# Two helices on a greasy, charged groove: a minibinder for an IrrE-like domain

The target is an IrrE N-terminal-like domain-containing protein from Bacillaceae. The site poses a mixed chemical problem. Its strands offer nonpolar L33, W35, F44 and W53, but charged K46 and E48 sit among them. The loops add L37, I41, P85, L87 and F93, with D40 and K49 nearby. A binder must cover the greasy surface and still give each charge a suitable neighbor.

Every structure and every outcome below was computed; nothing was measured.

Target sequence: MTNYIKQRVKKLTKKFKTNNPYDLANLLNINVLEWNLHKDIMGFYKYEKKTKWIVLNGNSNEKEKYFTCSHELGHSVLHERFNTPHLRRDTMFSINKLEREANAFAIELMLPDDVWNEYLTNYRSLTDLERVTGIPQNLLIAKLNQME

The starting design is a 66-residue helical minibinder that meets the target with two helices. On helix 1, M15, V19, F22, N23, Y26 and K30 face the target. On helix 2, the contacts run from K36 to E55.

Starting design: MLTLEELKQKRAEKMQEAVDEFNRKYDEAKKNGEGKEELYKIFDEFNKKLSEIQEEFQKEKKELLQ

The predicted pose of the binder on its target:
């Protein structure tokens, strides 16, 4: 099931020769904006009459924005017509299938298996991995558990 | 008659007003202990306002470029 998302990411990055979500958004004609949103909102993806927007919370640090941009790009690729906010993980909203897929997209974009293995060689703690990647620890734990 | 740059600035100002109202409503709802249904409703209202602002901008842009 997640293999489908890996293949979509691989096809996309091979076509455009980049895994940078800002570059990919630009090449896909997606408007990327930063607004000062409530601290619980990481960002969102919006589709309106063939116009695509990724809005990032300008109050987030650069690593968090990088992950959020990758996540919202996932919505643009996988869930073109959905407008669901990406909330901070400590919010009491349950994670639905679409959010899980967008998270998987972001993980595969930022950490394909060879990159992930390199990070595991160079870093010893989840705190360090979160710091350098901008990826929330719960998702890094999920990636670790998949590698069995 | 506004230039394209001035139309973009007008849109940005309206978007900022929408963001400010959203942030205020969201923060109030959180402080009142409202559940996820109310928070999603507040976001949905915000989303609709953004669509209205974008629609108005596209109409004005079309008239400018006629």
């Amino acid at each position: 099931m997640t293999n489908y998302i890996k293949q979509r990411v691989k096809k996309l990055t091979k076509k455009f020769k980049t895994n940078n979500p800002y570059d990919l958004a630009n090449l896909l004609n997606i408007n990327v904006l930063e607004w000062n949103l409530h601290k619980d909102i990481m960002g969102f993806y919006k589709y309106e009459k063939k116009t695509k927007w990724i809005v990032l919370n300008g109050n987030s640090n650069e690593k968090e924005k990088y992950f959020t941009c990758s996540h919202e790009l996932g919505h643009s690729v996988l869930h073109e017509r959905f407008n669901t906010p990406h909330l901070r993980r400590d919010t009491m909203f349950s994670i639905n299938k679409l959010e899980r897929e967008a998270n998987a997209f972001a993980i595969e974009l930022m950490l394909p298996d060879d990159v992930w293995n390199e990070y595991l060689t160079n870093y010893r703690s989840l705190t360090d991995l979160e710091r350098v990647t901008g990826i929330p620890q719960n998702l890094l734990i999920a990636k670790l558990n998949q590698m069995e | 008659m506004l230039t394209l740059e001035e139309l973009k600035q007008k849109r940005a100002e309206k978007m900022q007003e929408a963001v400010d109202e959203f942030n205020r409503k969201y923060d109030e709802a959180k402080k009142n202990g409202e559940g996820k249904e109310e928070l999603y409703k507040i976001f949905d209202e915000f989303n609709k306002k953004l669509s209205e602002i974008q629609e108005e901008f596209q109409k004005e842009k079309k008239e400018l470029l006629q």

Each trial below edited the best design so far, which I call the parent.

## Trial 1: K30L + F43L

In the parent, the binder's K30 on helix 1 formed a salt bridge with target D40, and F43 on helix 2 packed against target F44 and P85. Both became leucine. The variant is predicted to bind much more weakly, so the parent stayed. The model gave no dependable placement, leaving no new contacts to read. Leucine has no charge to offer D40, which may be part of the problem, but the two edits can't be separated.

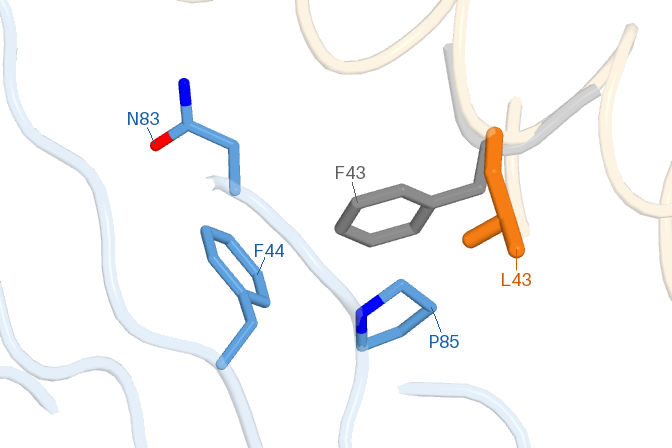
Close-up of F43L laid onto the parent's pose: old side chain gray, new one orange, target residues F44, N83 and P85 blue. Dashes in these pictures mark polar contacts in a single prediction; the text follows the consensus of the predictions, so the two can differ.

## Trial 2: F46Y + E55L

Binder F46, mid-helix 2, packed on target W35, L37 and F44. Further along, E55 paired with target K49 but also sat close to E48, a like charge. This pair of edits is expected to reduce affinity greatly, and the parent was kept. Again the pose was unreliable. Tyrosine would bring a polar hydroxyl to a nonpolar pocket, a possible cost, though leucine at 55 also gave up the charge pairing.

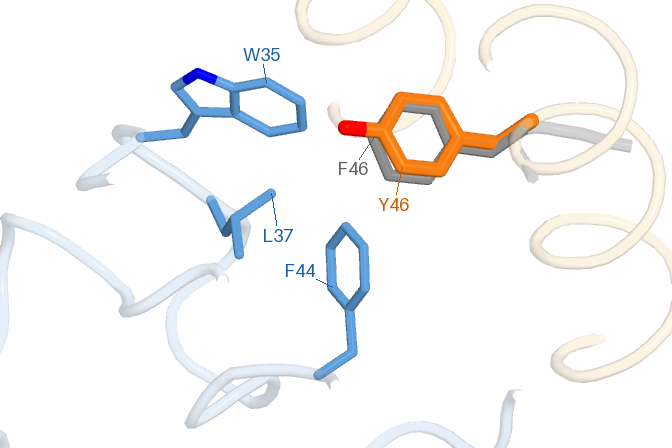
Close-up of F46Y laid onto the parent's pose, with target residues W35, L37 and F44.

## Trial 3: M15F + F43Q

M15, near the start of the binder's contact surface on helix 1, packed on target W35; F43 still covered F44 and P85. With both changed, the design is predicted to bind more weakly, and the parent stood. F15 touched W35 and W53. Q43 packed on P85 and H86, and its side chain hydrogen-bonded to the backbone of H86, but F44 lost its partner at this position. Polar glutamine is probably a poorer match for that aromatic ring.

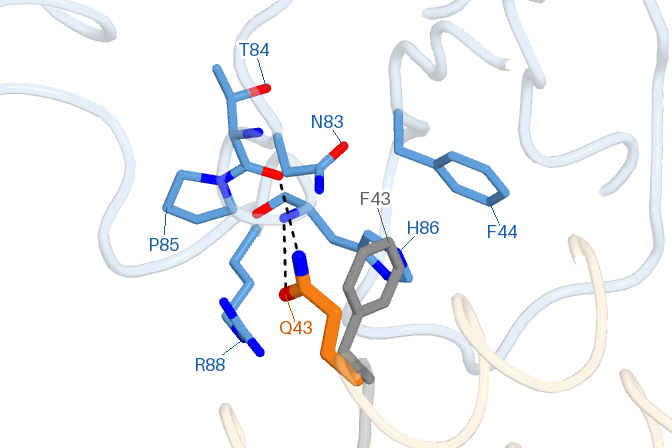
Close-up of F43Q, with target residues F44, N83, T84, P85, H86 and R88.

## Trial 4: M15S + Y26T

M15 packed on target W35, while Y26, further along helix 1, packed on H38, D40 and I41. Two smaller, polar side chains replaced them. The result is expected to reduce affinity by a wide margin; the parent carried on. No trustworthy pose emerged. Serine and threonine offer much less surface for packing, which probably hurt.

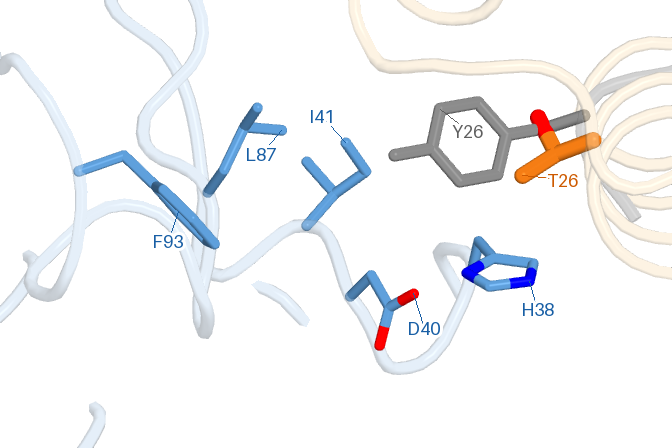
Close-up of Y26T, with target residues H38, D40, I41, L87 and F93.

## Trial 5: D27R + E55R

D27 on helix 1 made only marginal contact with target H38. E55 on helix 2 faced both E48, a like charge, and K49, its salt-bridge partner. Both became arginine. This variant is predicted to bind more tightly, and it became the new parent. R55 formed a salt bridge with E48 and packed along K49, while R27 touched H38 no more than before. Y26 also gained a hydrogen bond to D40. Replacing like charge with opposite charge beside E48 is a plausible reason, though the edits were not tested apart.

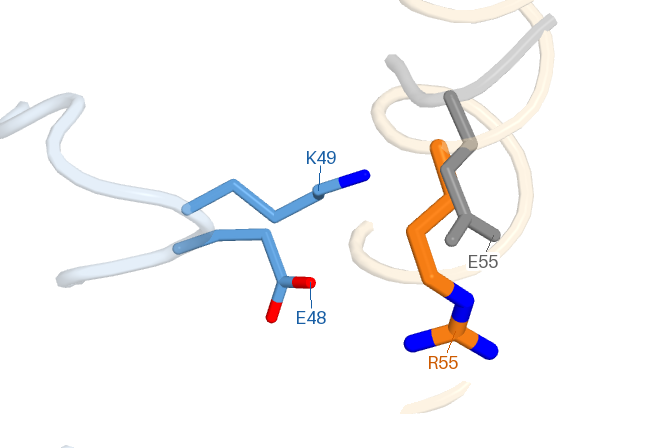
Close-up of E55R, with target residues E48 and K49.

## Trial 6: Y40F + L50K

In the new parent, helix 2 placed Y40 against target L87 and L50 against W35, F44 and K46. With both edits, the design is predicted to bind far more weakly, so the parent was retained. The pose could not be trusted. A lysine at 50 would put positive charge near K46 and among aromatic rings, a likely penalty.

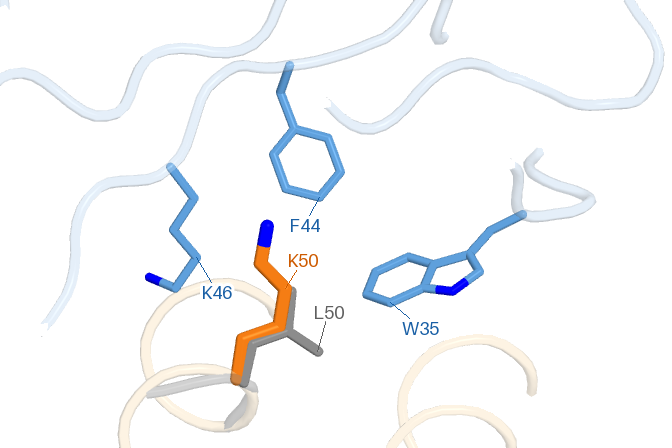
Close-up of L50K laid onto the parent's pose, with target residues W35, F44 and K46.

## Trial 7: R27G + S51W

R27 grazed target H38. S51, on helix 2, hydrogen-bonded to K46 and E48. Together, the edits are expected to reduce affinity severely, and the parent remained. The model offered no reliable arrangement. Tryptophan is far larger than serine and may not fit in its place, but glycine on helix 1 could have contributed.

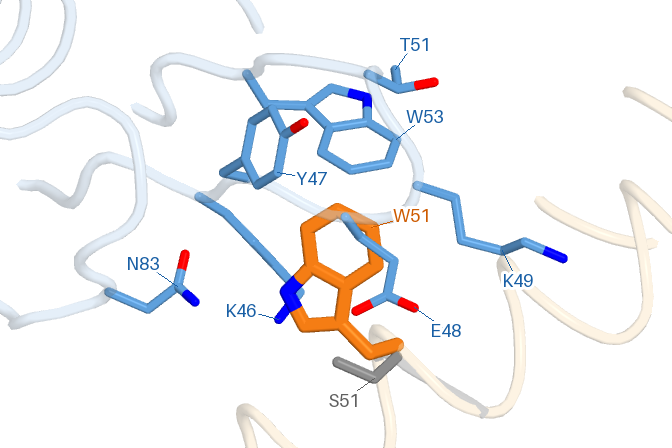
Close-up of S51W laid onto the parent's pose, with target residues K46, Y47, E48, K49, T51, W53 and N83.

## Trial 8: Y26L + N47Q

Y26 packed on target H38, D40 and I41 and hydrogen-bonded to D40. N47, on helix 2, held K46 through both its backbone and its side chain. The double edit is predicted to bind more weakly than the parent, which stayed in place. Q47 kept both bonds to K46. L26 still packed on H38 and I41 but lost D40, as expected for a side chain with no hydrogen-bonding group.

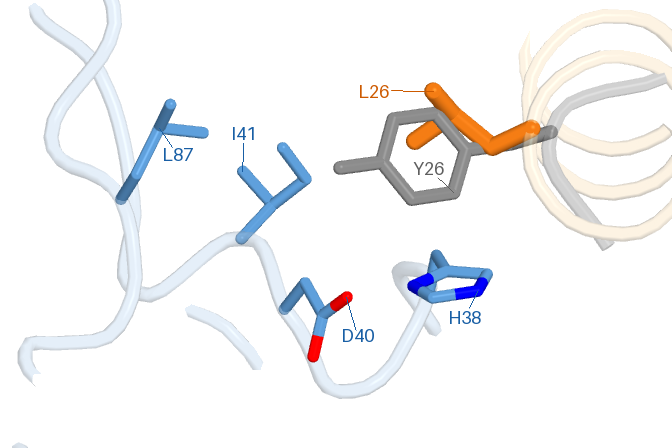
Close-up of Y26L, with target residues H38, D40, I41 and L87.

## Trial 9: R27N + F43H

R27 again had only its slight touch on target H38, and F43 packed on F44 and P85. Swapping both is expected to reduce affinity strongly; the parent was unchanged. N27 touched H38 just as lightly. H43 turned to H86, packing and hydrogen-bonding there, and left F44 and P85. The more polar ring probably suits that greasy pair less well.

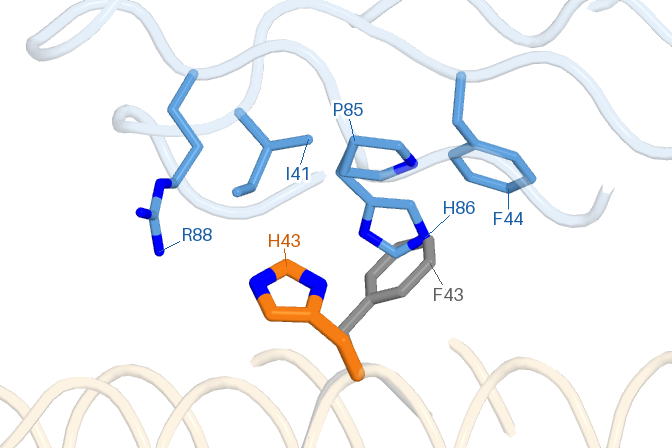
Close-up of F43H, with target residues I41, F44, P85, H86 and R88.

## Trial 10: L50W + Q54D

L50 packed on target W35, F44 and K46; one turn on, Q54 packed on E48 and W53. The edited design is predicted to bind much more weakly, and the parent held. W50 reached L33, W53 and V55 but lost W35, and D54 had no steady contact. Aspartate's negative charge is a poor match for E48, a likely part of the loss.

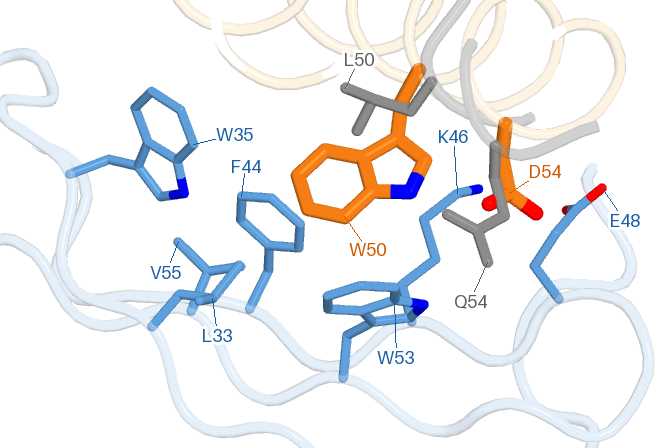
Close-up of L50W and Q54D, with target residues L33, W35, F44, K46, E48, W53 and V55.

## Trial 11: M15W + Y26W

M15 packed on target W35, and Y26 on H38, D40 and I41, with a hydrogen bond to D40. Both became tryptophan. The pair is expected to enhance affinity, and it became the new parent. W15 covered L33 as well as W35; W26 added L87 and kept the bond to D40. Larger aromatic surfaces probably helped, though neither edit can claim the gain alone.

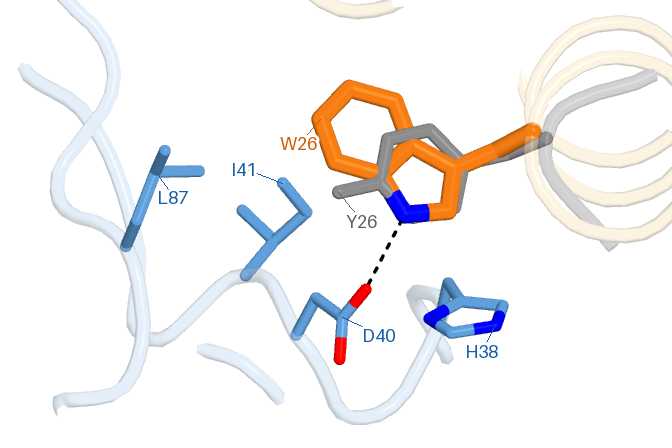
Close-up of Y26W, with target residues H38, D40, I41 and L87.

## Trial 12: K36D + Q58E

K36, early in helix 2, packed on target F93, and Q58, near the binder's end, hydrogen-bonded to T51. The variant is predicted to bind more weakly, leaving the parent in place. Neither new residue held a steady target contact. Losing both contacts fits the result, without showing which mattered more.

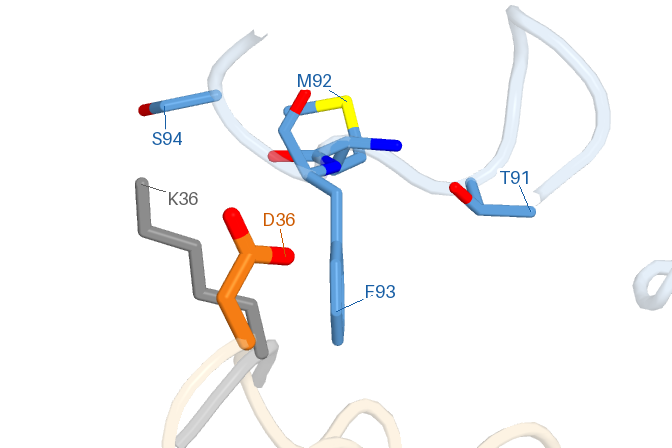
Close-up of K36D, with target residues T91, M92, F93 and S94.

## Trial 13: K36D + N47D

K36 was edited the same way, this time alongside N47, which held target K46 through backbone and side chain. Affinity is expected to be essentially unchanged, and the parent was kept. D36 still packed on F93. D47 kept its backbone bond and formed a salt bridge with K46, a natural pairing of opposite charges.

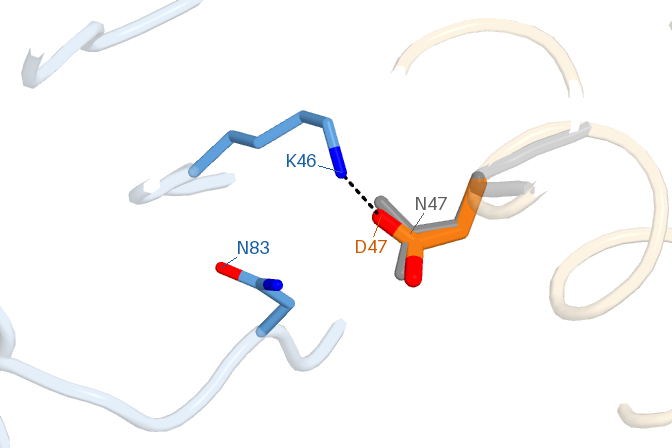
Close-up of N47D, with target residues K46 and N83.

## Trial 14: F43L + R55W

F43 packed on target F44 and P85; R55 bridged to E48 and lay along K49. With these edits, the design is predicted to bind more weakly, and the parent survived. L43 met only L87, and W55 only K49. Uncharged tryptophan cannot replace the salt bridge to E48, a probable cost. Contacts from K36 and Y40 to F93 also disappeared.

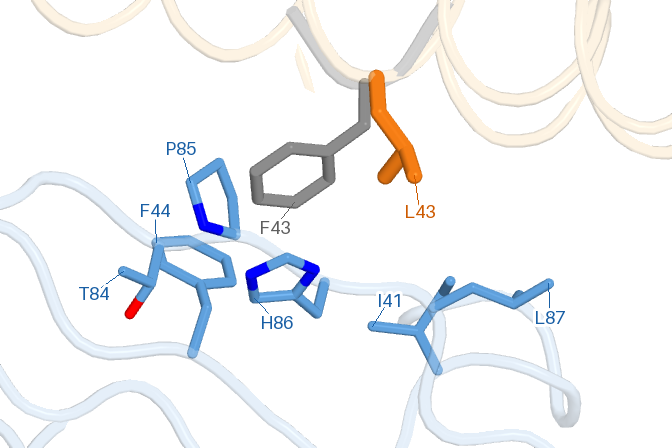
Close-up of F43L, with target residues I41, F44, T84, P85, H86 and L87.

## Trial 15: W15V + F43Y

W15 packed on target L33 and W35, and F43 on F44 and P85. The combination is expected to reduce affinity, so the parent remained. Y43 kept both partners and added T84. V15 kept W35 but lost L33, consistent with its smaller size.

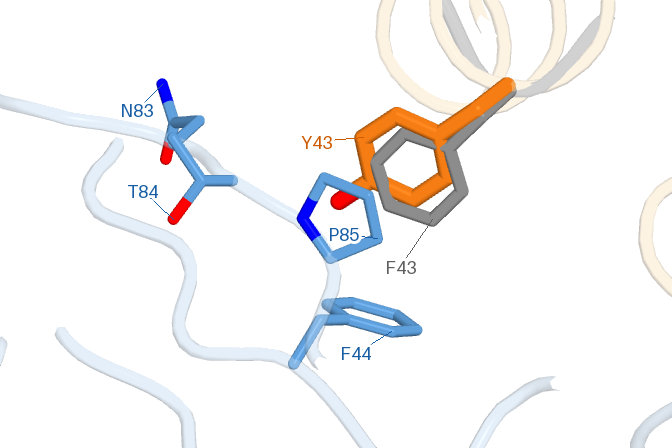
Close-up of F43Y, with target residues F44, N83, T84 and P85.

## Trial 16: K36Q + Y40H

K36 packed on target F93, and Y40 on P85 and F93. Predicted binding came out about level, and the parent was not replaced. Q36 stayed on F93 and its side chain hydrogen-bonded to the backbone of M92. H40 kept F93 but lost P85. The new bond may have offset that loss.

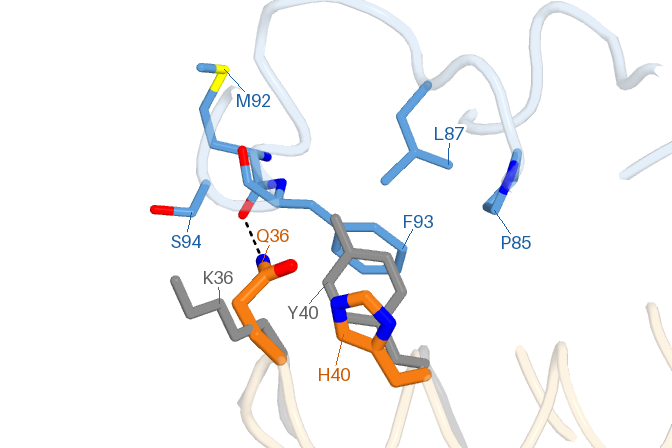
Close-up of K36Q and Y40H, with target residues P85, L87, M92, F93 and S94.

## Trial 17: L50F + Q54D

L50 packed on target W35, F44 and K46, and Q54 on E48 and W53. The pair is predicted to bind more weakly; the parent stayed. F50 kept all three partners and added W53 and V55, so its contacts don't explain the drop. D54 only grazed W53, and its negative charge again suits E48 poorly.

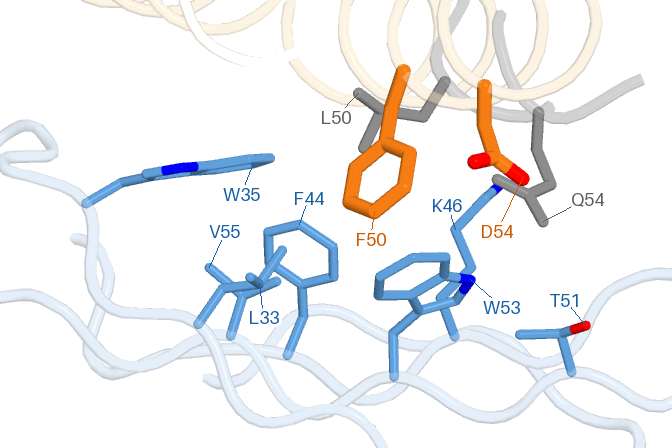
Close-up of L50F and Q54D, with target residues L33, W35, F44, K46, T51, W53 and V55.

## Trial 18: F22K + N47A

F22 on helix 1 packed on target L37 and I41, while N47 held K46. Changing both is expected to reduce affinity drastically, and the parent stood. No dependable pose came back. Lysine would bring charge to a nonpolar spot, and alanine has no side chain to bond K46; either could have done harm.

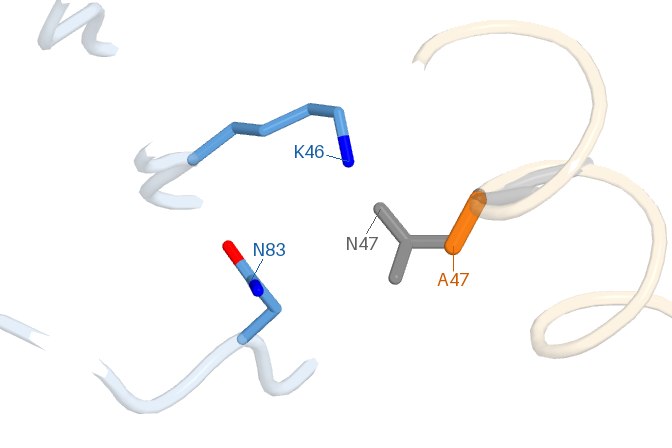
Close-up of N47A laid onto the parent's pose, with target residues K46 and N83.

## The design that came out on top

The best design was the parent set in trial 11, carrying M15W + Y26W + D27R + E55R. It is predicted to bind far more tightly than the starting design, with a confidently modelled interface.

Final design: MLTLEELKQKRAEKWQEAVDEFNRKWREAKKNGEGKEELYKIFDEFNKKLSEIQREFQKEKKELLQ

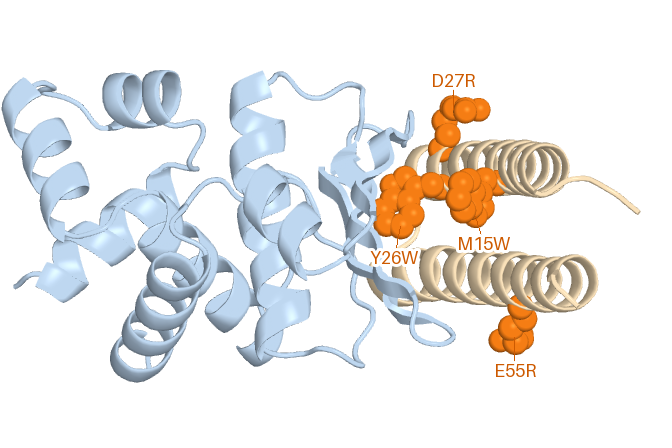
The whole final complex, target pale blue and binder pale orange, with side chains that differ from the start as orange spheres.

## What this target wants from a binder

On helix 1, the predictions favor large aromatics at 15 and 26. Tryptophan at both reached L33, W35 and L87 and kept the bond to D40, while the variants with smaller residues there fared worse, always alongside another edit. F22 and K30 are best left nonpolar and positive, facing L37 and I41, and D40, respectively.

On helix 2, phenylalanine at 43 is favored: leucine, glutamine, histidine and tyrosine all appeared in weaker variants, though never alone. Keep F46 and L50 nonpolar, but extra bulk at 50 brought no predicted gain. Position 47 should be able to bond K46; asparagine and aspartate both appeared to serve. Arginine at 55 suits E48, and aspartate at 54 is best avoided beside that same charge. Small, polar S51 is the safer choice over tryptophan. Position 36 looks more tolerant, provided it stays on F93.

The broad lesson is to cover the greasy surface with well-sized nonpolar side chains, and to answer each charge with its opposite or a hydrogen bond. Most edits came in pairs, so these are preferences of the predictions, awaiting a test at the bench.